How does a small protein grip a surface where large aromatic rings lie among charged side chains? The rings favor being covered, but covering a neighboring carboxylate strips away its water, a cost that hydrogen bonds or an opposite charge must repay. This is the problem posed by a mostly helical site on an HTH arsR-type domain-containing protein from unclassified Solirubrobacterales, and the binder is an 86-residue minibinder. All structures and outcomes here are computed, not measured, with each effect judged by how a predicted interface scores.

Target sequence: MTTATAETTTTAGNRFSEQTVESLAAVLHVLADPTRIRLIETLERRGSSTVSALTACLPISQQSVSHQLGVLRGAGMVTRRREGSWVHYELADWTGPWLLHQLADGLAGDTGPTS

Starting binder: DFLKEIKRRYKGRSVRILYLQVSAVAKKYPNFSYRQKMKAVVTFIAFIFPGNEEIKELRERSKRAESEEEIDKIFERLLDVLERLQ

Predicted complex (target, then binder):
Amino acid sequence: MTTATAETTTTAGNRFSEQTVESLAAVLHVLADPTRIRLIETLERRGSSTVSALTACLPISQQSVSHQLGVLRGAGMVTRRREGSWVHYELADWTGPWLLHQLADGLAGDTGPTS
Amino acid sequence: DFLKEIKRRYKGRSVRILYLQVSAVAKKYPNFSYRQKMKAVVTFIAFIFPGNEEIKELRERSKRAESEEEIDKIFERLLDVLERLQ
């Protein structure tokens, strides 16, 4: 940690700590997938949902949906709950939805031609 | 309803920014469980105070919380932090 701080002062202009840069990259990496974006969007809209219900909302296989939920769960963005004989997924954190809304608003509502 | 429950539980705590976020979450996610709504509130409060390490820790704990009791404890700690910041 100490070397990162010293390197920051010698490179001038670094505003993000090494830890911040790593955190930003990790979040962006998880969000850089259309299926994961759709899953986050769908969970934000629906709340808790099963893999089969999420698959019905997406044009990909249930195996792919299940895999992508695993990636989101490993990143701490969703959690998995057992309710009776069914397994449900839901958002564990709102960083994903919040960031996606900011980016989407900027891309759609910027100086768009339809203004 | 969610806002009513929060007001009942935390009556006498003077933390305006908390109630603003509680209101916003209640409006945006009316059908979410108490636990999900509370996690959303914690996340959004953390965005308002991005440099506060106690709030960052509470947010990380909220991601792993599985029960309403765990969430309520996180929320009580969050309130204590917010009152000190005012």

In the starting model, the binder's third helix lies against target W94, T95 and W98. The preceding loop meets target E44 and W94, and the fourth helix reaches target D93. Each round mutates the best design so far, called the reference, and is compared with it.

Round 1 combines R35I and F47H in helix 3 with K63E in helix 4, and predicted affinity falls sharply. In the reference, binder R35 forms a salt bridge with target E90, F47 rests against target T95 and W98, and K63 lies beside target D93. The variant cannot be placed reliably, so its contacts are unknown. A lost ion pair, a more polar ring and an acid beside an acid could each contribute.

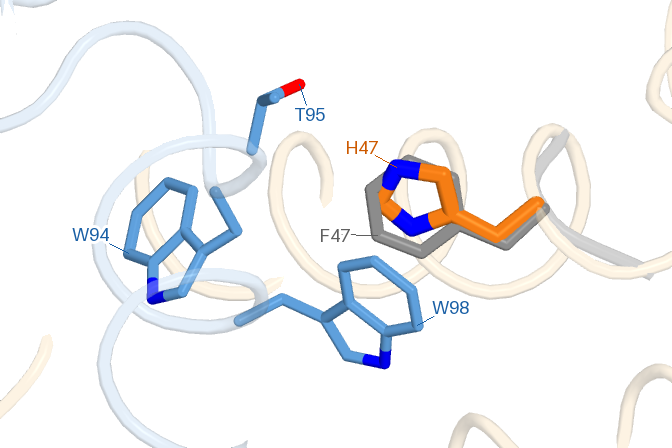
F47H laid onto the reference pose near target W94, T95 and W98, with the old side chain gray, the new one orange and target residues blue. Throughout, dashed lines are the polar contacts of just the one model drawn; the text counts only contacts that most of the models share.

Round 2 makes R35E, R59M and E66Y, and the result is far inferior by the score. Binder R59, in helix 4, pairs with target D93 and hydrogen bonds to target T95, while loop residue E66 only grazes target R81. No dependable pose emerges. The likely trouble is electrostatic: methionine offers target D93 no charge, and glutamate at binder position 35 would repel target E90.

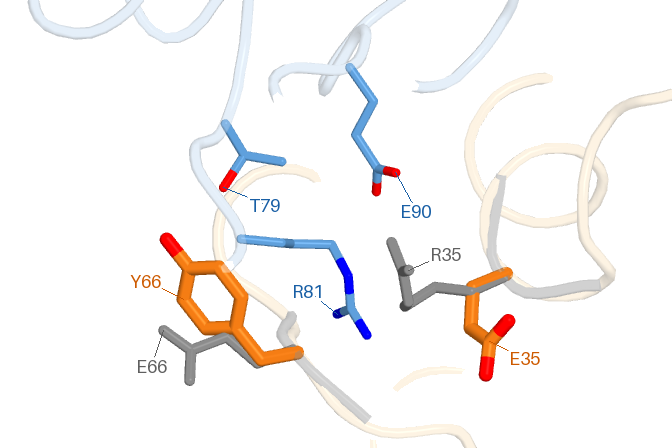
R35E and E66Y laid onto the reference pose, with target T79, R81 and E90.

In round 3, Q36N, A40M and R59N bring a steep fall in predicted affinity. On helix 3 of the reference, Q36 touches target E90 and the small A40 sits against target W94. The new binding mode is uncertain. Asparagine shortens the reach at position 36 and removes the charge at 59, and methionine may crowd the tryptophan, but these effects cannot be separated.

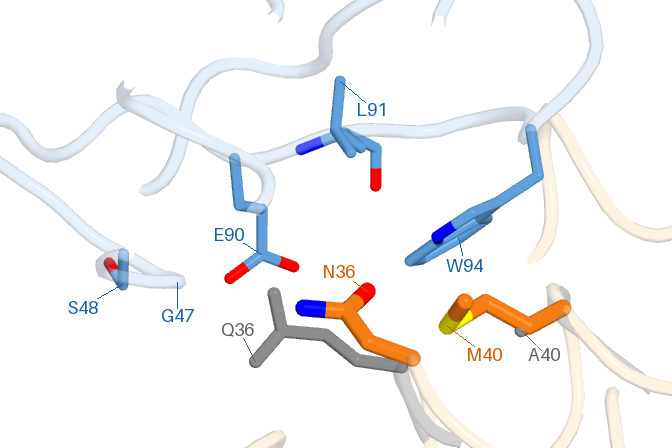
Q36N and A40M laid onto the reference pose, near target E90, L91 and W94.

Round 4 introduces A24E, T43S and R59K, and predicted affinity rises greatly. Binder position 24, in helix 2, has no lasting target contact before or after. Binder S43, like the threonine, touches target W94 and hydrogen bonds to its backbone. Binder K59 keeps the hydrogen bond to target T95 and stays against target D93, though without the salt bridge in this model, and binder F47 gains contact with target W94.

These modest shifts do not readily explain so large a gain. One possibility is that removing the threonine methyl lets helix 3 settle more comfortably on the target. All three mutations enter the reference.

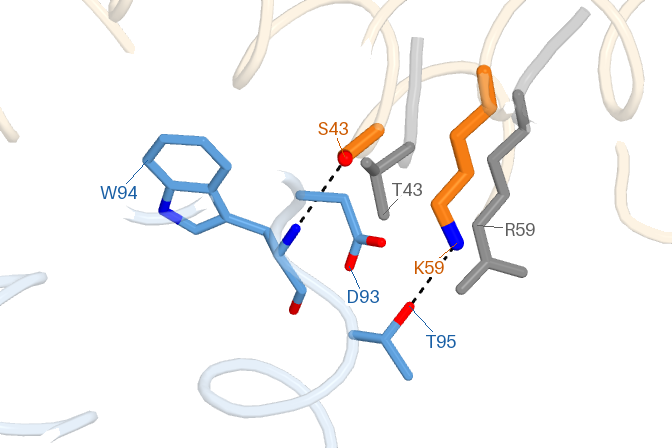
T43S and R59K beside target D93, W94 and T95.

Round 5 tries L20M, K39M and S43T, which leave the design much inferior by the score. Binder L20, in helix 2, makes no consistent target contact, and K39, in helix 3, only brushes target E90, A92 and W94. The variant has no trustworthy pose. Restoring threonine against target W94 is a natural suspect, although either methionine could also matter.

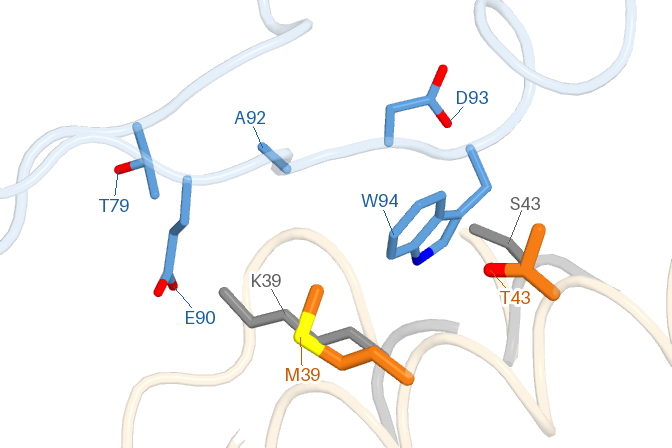
S43T and K39M, with target E90, A92, D93 and W94.

With R35K, K39H and K63E in round 6, predicted affinity falls a long way. Binder K63 by now lies against target G76 and A92 and forms a salt bridge with target D93, so glutamate would turn an attraction into a repulsion. Lysine at binder position 35 keeps the charge but lacks arginine's forked hydrogen bonding group. The charge reversal seems the likeliest cause, though there is no reliable pose to check.

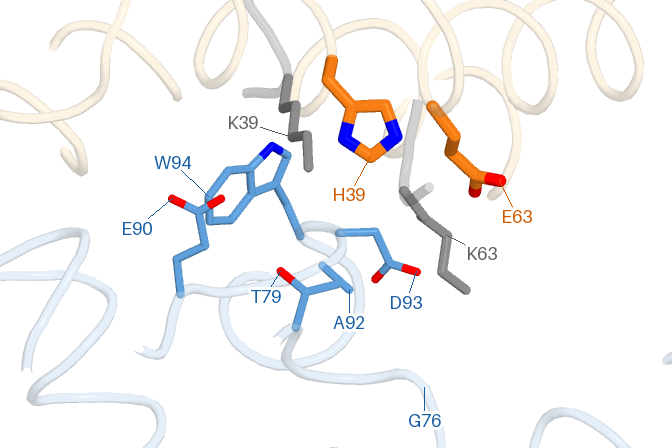
K63E and K39H among target G76, E90, A92, D93 and W94.

Round 7 brings Y29H, Q36N and K63S, and the variant is markedly inferior by the score. The binder's loop residue Y29 touches and hydrogen bonds to both target E44 and W94, a dual role suited to an aromatic ring bearing a hydroxyl. The model cannot settle on a placement for the variant. Each replacement is shorter than the original and may fail to reach its partner, and serine also gives up the charge facing target D93.

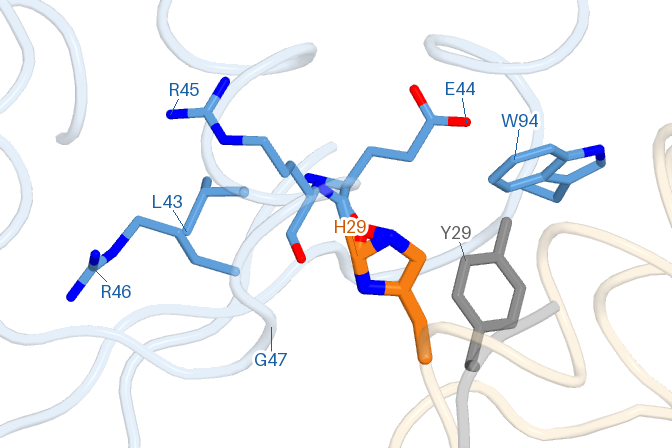
Y29H near target L43, E44 and W94.

Round 8 makes F32Q, F47L and P50L, and predicted affinity rises. In the loop before helix 3, binder F32 leans on target E44, G47 and W94. Glutamine keeps the tryptophan contact and adds hydrogen bonds to the backbone of target L43 and E44, which a phenyl ring cannot supply. Binder L47 still meets target T95 and W98 but leaves W94. Just past helix 3, where proline made no stable contact, L50 reaches target F16 and T20.

Elsewhere, binder K28 meets target H101 and binder Q36 bonds to the backbone of target L91, while binder Y29 loses its hydrogen bond to target W94. Both the backbone bonding and the wider nonpolar footprint plausibly help. The three mutations are carried forward together.

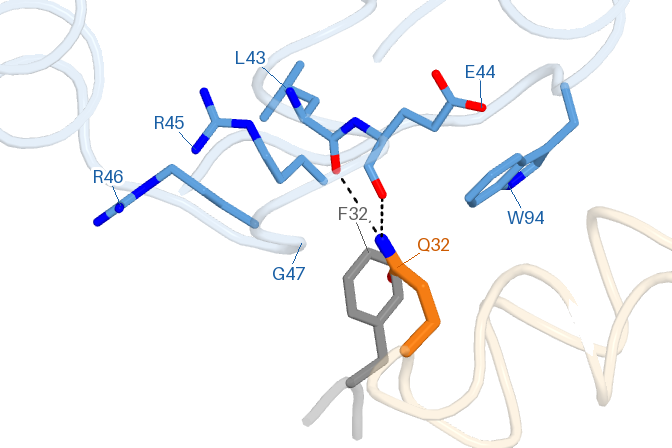
F32Q with target L43, E44, G47 and W94.

In round 9, R35N, L50N and K63E send predicted affinity steeply down. The variant's contacts cannot be assigned with confidence, but each mutation threatens an existing one. Binder position 35 loses the charge that pairs with target E90, position 50 offers a polar amide to target F16, and position 63 again sets an acid near target D93.

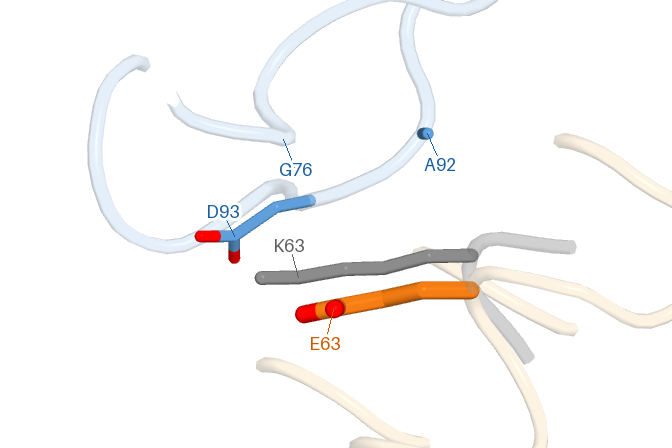
K63E beside target G76, A92 and D93.

Round 10, with Q32K, Q36H and K59Y, is far inferior by the score. In the reference, the two glutamines bond to the target backbone, and K59 makes a salt bridge with target D93 and a hydrogen bond to target T95. No convincing complex is predicted. Lysine and histidine may not reproduce the geometry of the amides, and tyrosine cannot form an ion pair in place of K59.

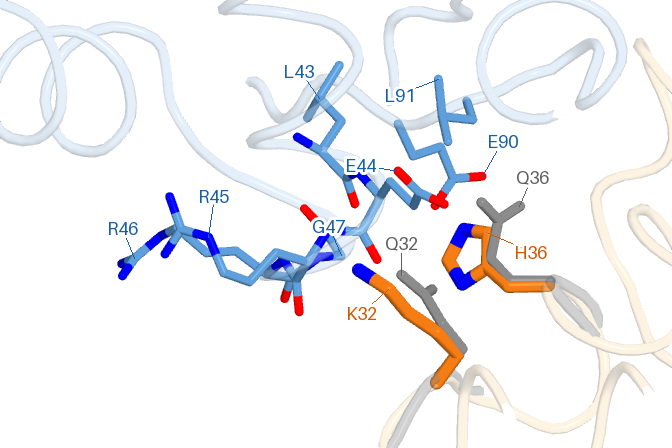
Q32K and Q36H laid onto the reference pose, with target L43, E44, E90 and L91.

Round 11 tests F44K alone, and it is superior by the score. On helix 3, the phenylalanine touches target W94 and W98, whereas the lysine touches only W98. Binder V25 and Y29 now also reach target W98, and binder Q36 gains a hydrogen bond to target W94. In exchange, binder K59 loses its hydrogen bond to target T95, and K63 its salt bridge with target D93.

Lysine's methylene chain can lie along an indole, and removing a rigid ring probably lets the neighbors close in. An aromatic target residue therefore need not have an aromatic partner. F44K joins the reference.

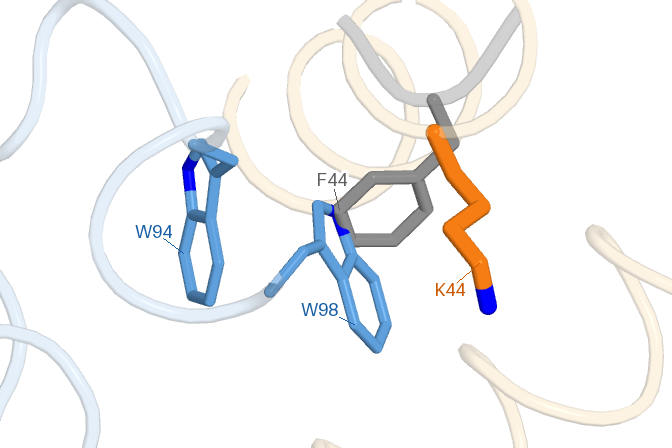
F44K against target W94 and W98.

Round 12 combines Y29H, A40V and K63T, and predicted affinity falls heavily. Binder H29 still touches target E44 and W94, but loses the hydrogen bond to E44 and the contact with W98. Binder V40 stays on target W94 without alanine's backbone hydrogen bond to target W98, and T63 no longer reaches target G76. Binder V25 also leaves target W98, and the hydrogen bonds from binder Q36 to target W94 and binder S43 to target D93 disappear. The pattern suggests a disturbed fit around both tryptophans.

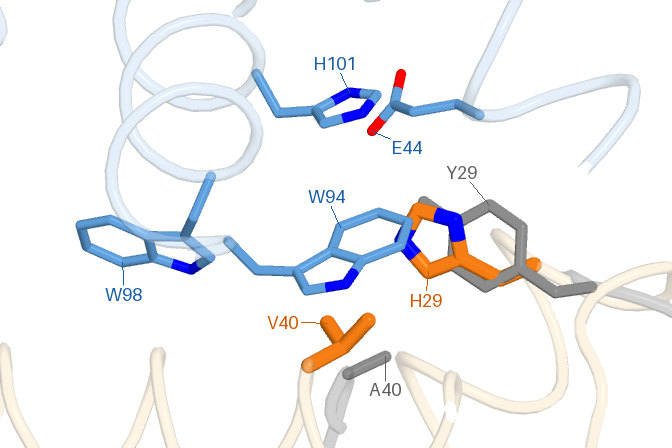
Y29H and A40V, with target E44, W94, W98 and H101.

The single mutation of round 13, K39V, is inferior by the score. The lysine only skims target L91, A92 and W94, while valine makes firmer contact with W94, so the contacts do not explain the loss. Valine's lower helix propensity, or the removal of a positive charge near an acidic surface, may be responsible.

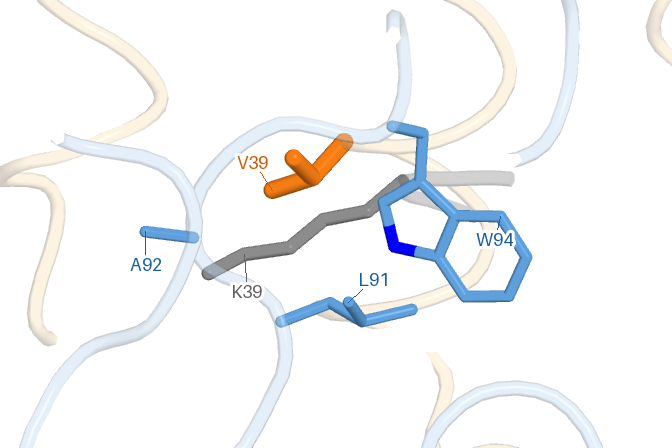
K39V near target L91, A92 and W94.

Round 14 places R35D, A40Q and L47Y along helix 3, and the fall in predicted affinity is large. In the reference, A40 fits closely by the target tryptophans and L47 nestles against target T95, W98 and L99. With no secure pose, the explanation is tentative: the larger residues may not fit, and aspartate would face a like charge at target E90.

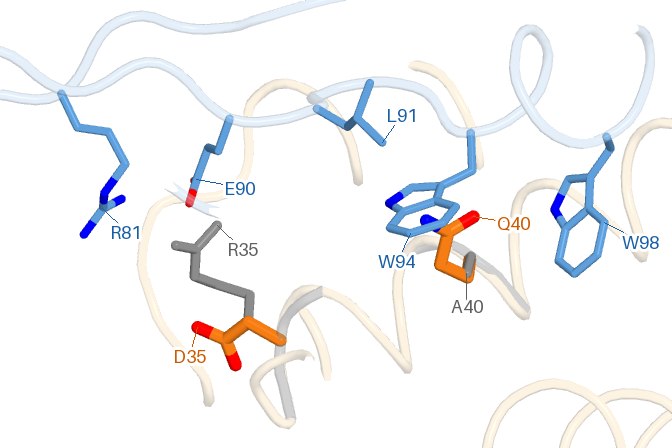
A40Q and R35D laid onto the reference pose, with target R81, E90, W94 and W98.

Round 15 makes S43T by itself, and predicted affinity falls sharply. Binder S43 hydrogen bonds to target D93 and the backbone of target W94; threonine touches target W94 and T95 but makes neither bond. Binder V25 and Y29 lose target W98, and binder Q36 loses its bond to target W94, although K59 regains its bond to target T95.

A single added methyl apparently shifts the whole fit. Threonine does make the backbone bond in the starting design, so the problem is more likely bulk than an inability to bond. This supports a role for position 43 in rounds 4 and 5.

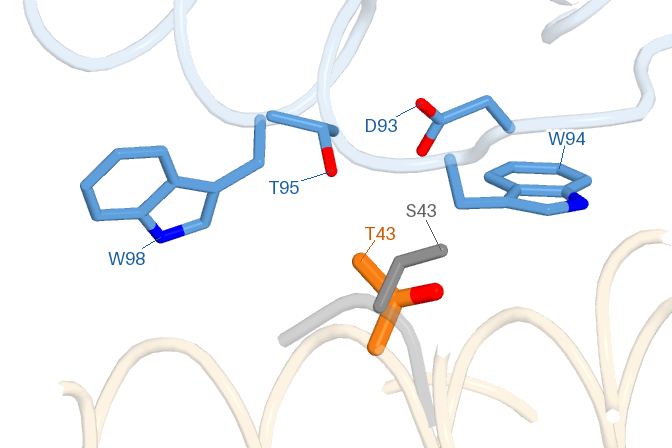
S43T with target D93, W94, T95 and W98.

Round 16 introduces K28R, R35Y and K59P, giving a design much inferior by the score. On helix 2, R28 keeps the lysine's contacts with target W98 and H101 and adds a hydrogen bond to H101. However, binder Y35 has no persistent contact and P59 scarcely reaches target D93, so the salt bridges from both positions vanish. Proline may also distort helix 4. These costs appear to outweigh any benefit from the new bond or from binder E60 no longer sitting near target D93.

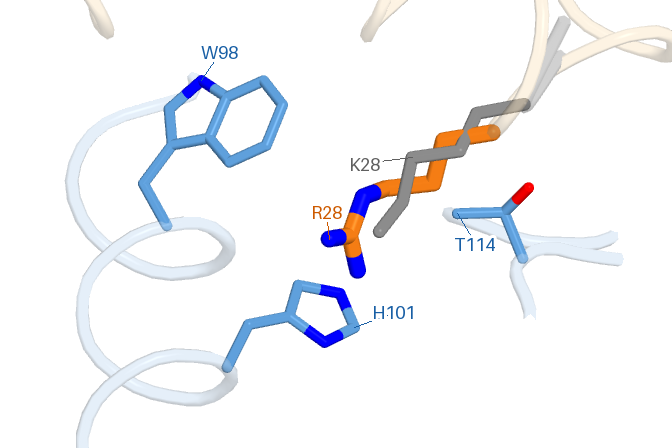
K28R near target W98, H101 and T114.

The best design overall is that of round 11, which carries A24E, F32Q, T43S, F44K, F47L, P50L and R59K. It is far superior to the start by the score, and its interface is predicted with confidence.

Final binder: DFLKEIKRRYKGRSVRILYLQVSEVAKKYPNQSYRQKMKAVVSKIALIFLGNEEIKELKERSKRAESEEEIDKIFERLLDVLERLQ

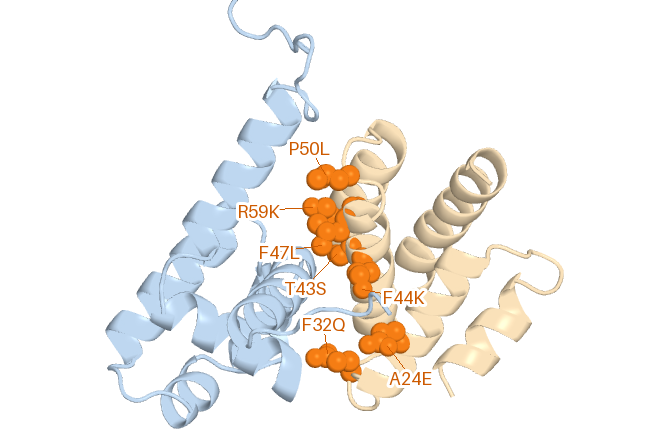
The whole final complex, with the target pale blue, the binder pale orange and side chains that differ from the start as orange spheres.

The predictions favor a binder that fits closely around target W94 and W98. At the center, that means small side chains: alanine at binder position 40 and serine at 43. Around them, binder V25, K28, Y29, K44 and L47 cover the rings, and L50 extends the nonpolar contact to target F16, T20 and L24. Glutamines at binder positions 32 and 36 bond to the target backbone. Positive side chains meet the acids, with binder R35 facing target E90 and binder K59 and K63 flanking target D93.

Single mutations give the firmest evidence, favoring serine over threonine at binder position 43, lysine over phenylalanine at 44 and lysine over valine at 39. Less directly, the combined mutations argue against enlarging position 40, shortening 29 or 36, and removing or reversing the positive charges at 35, 59 and 63.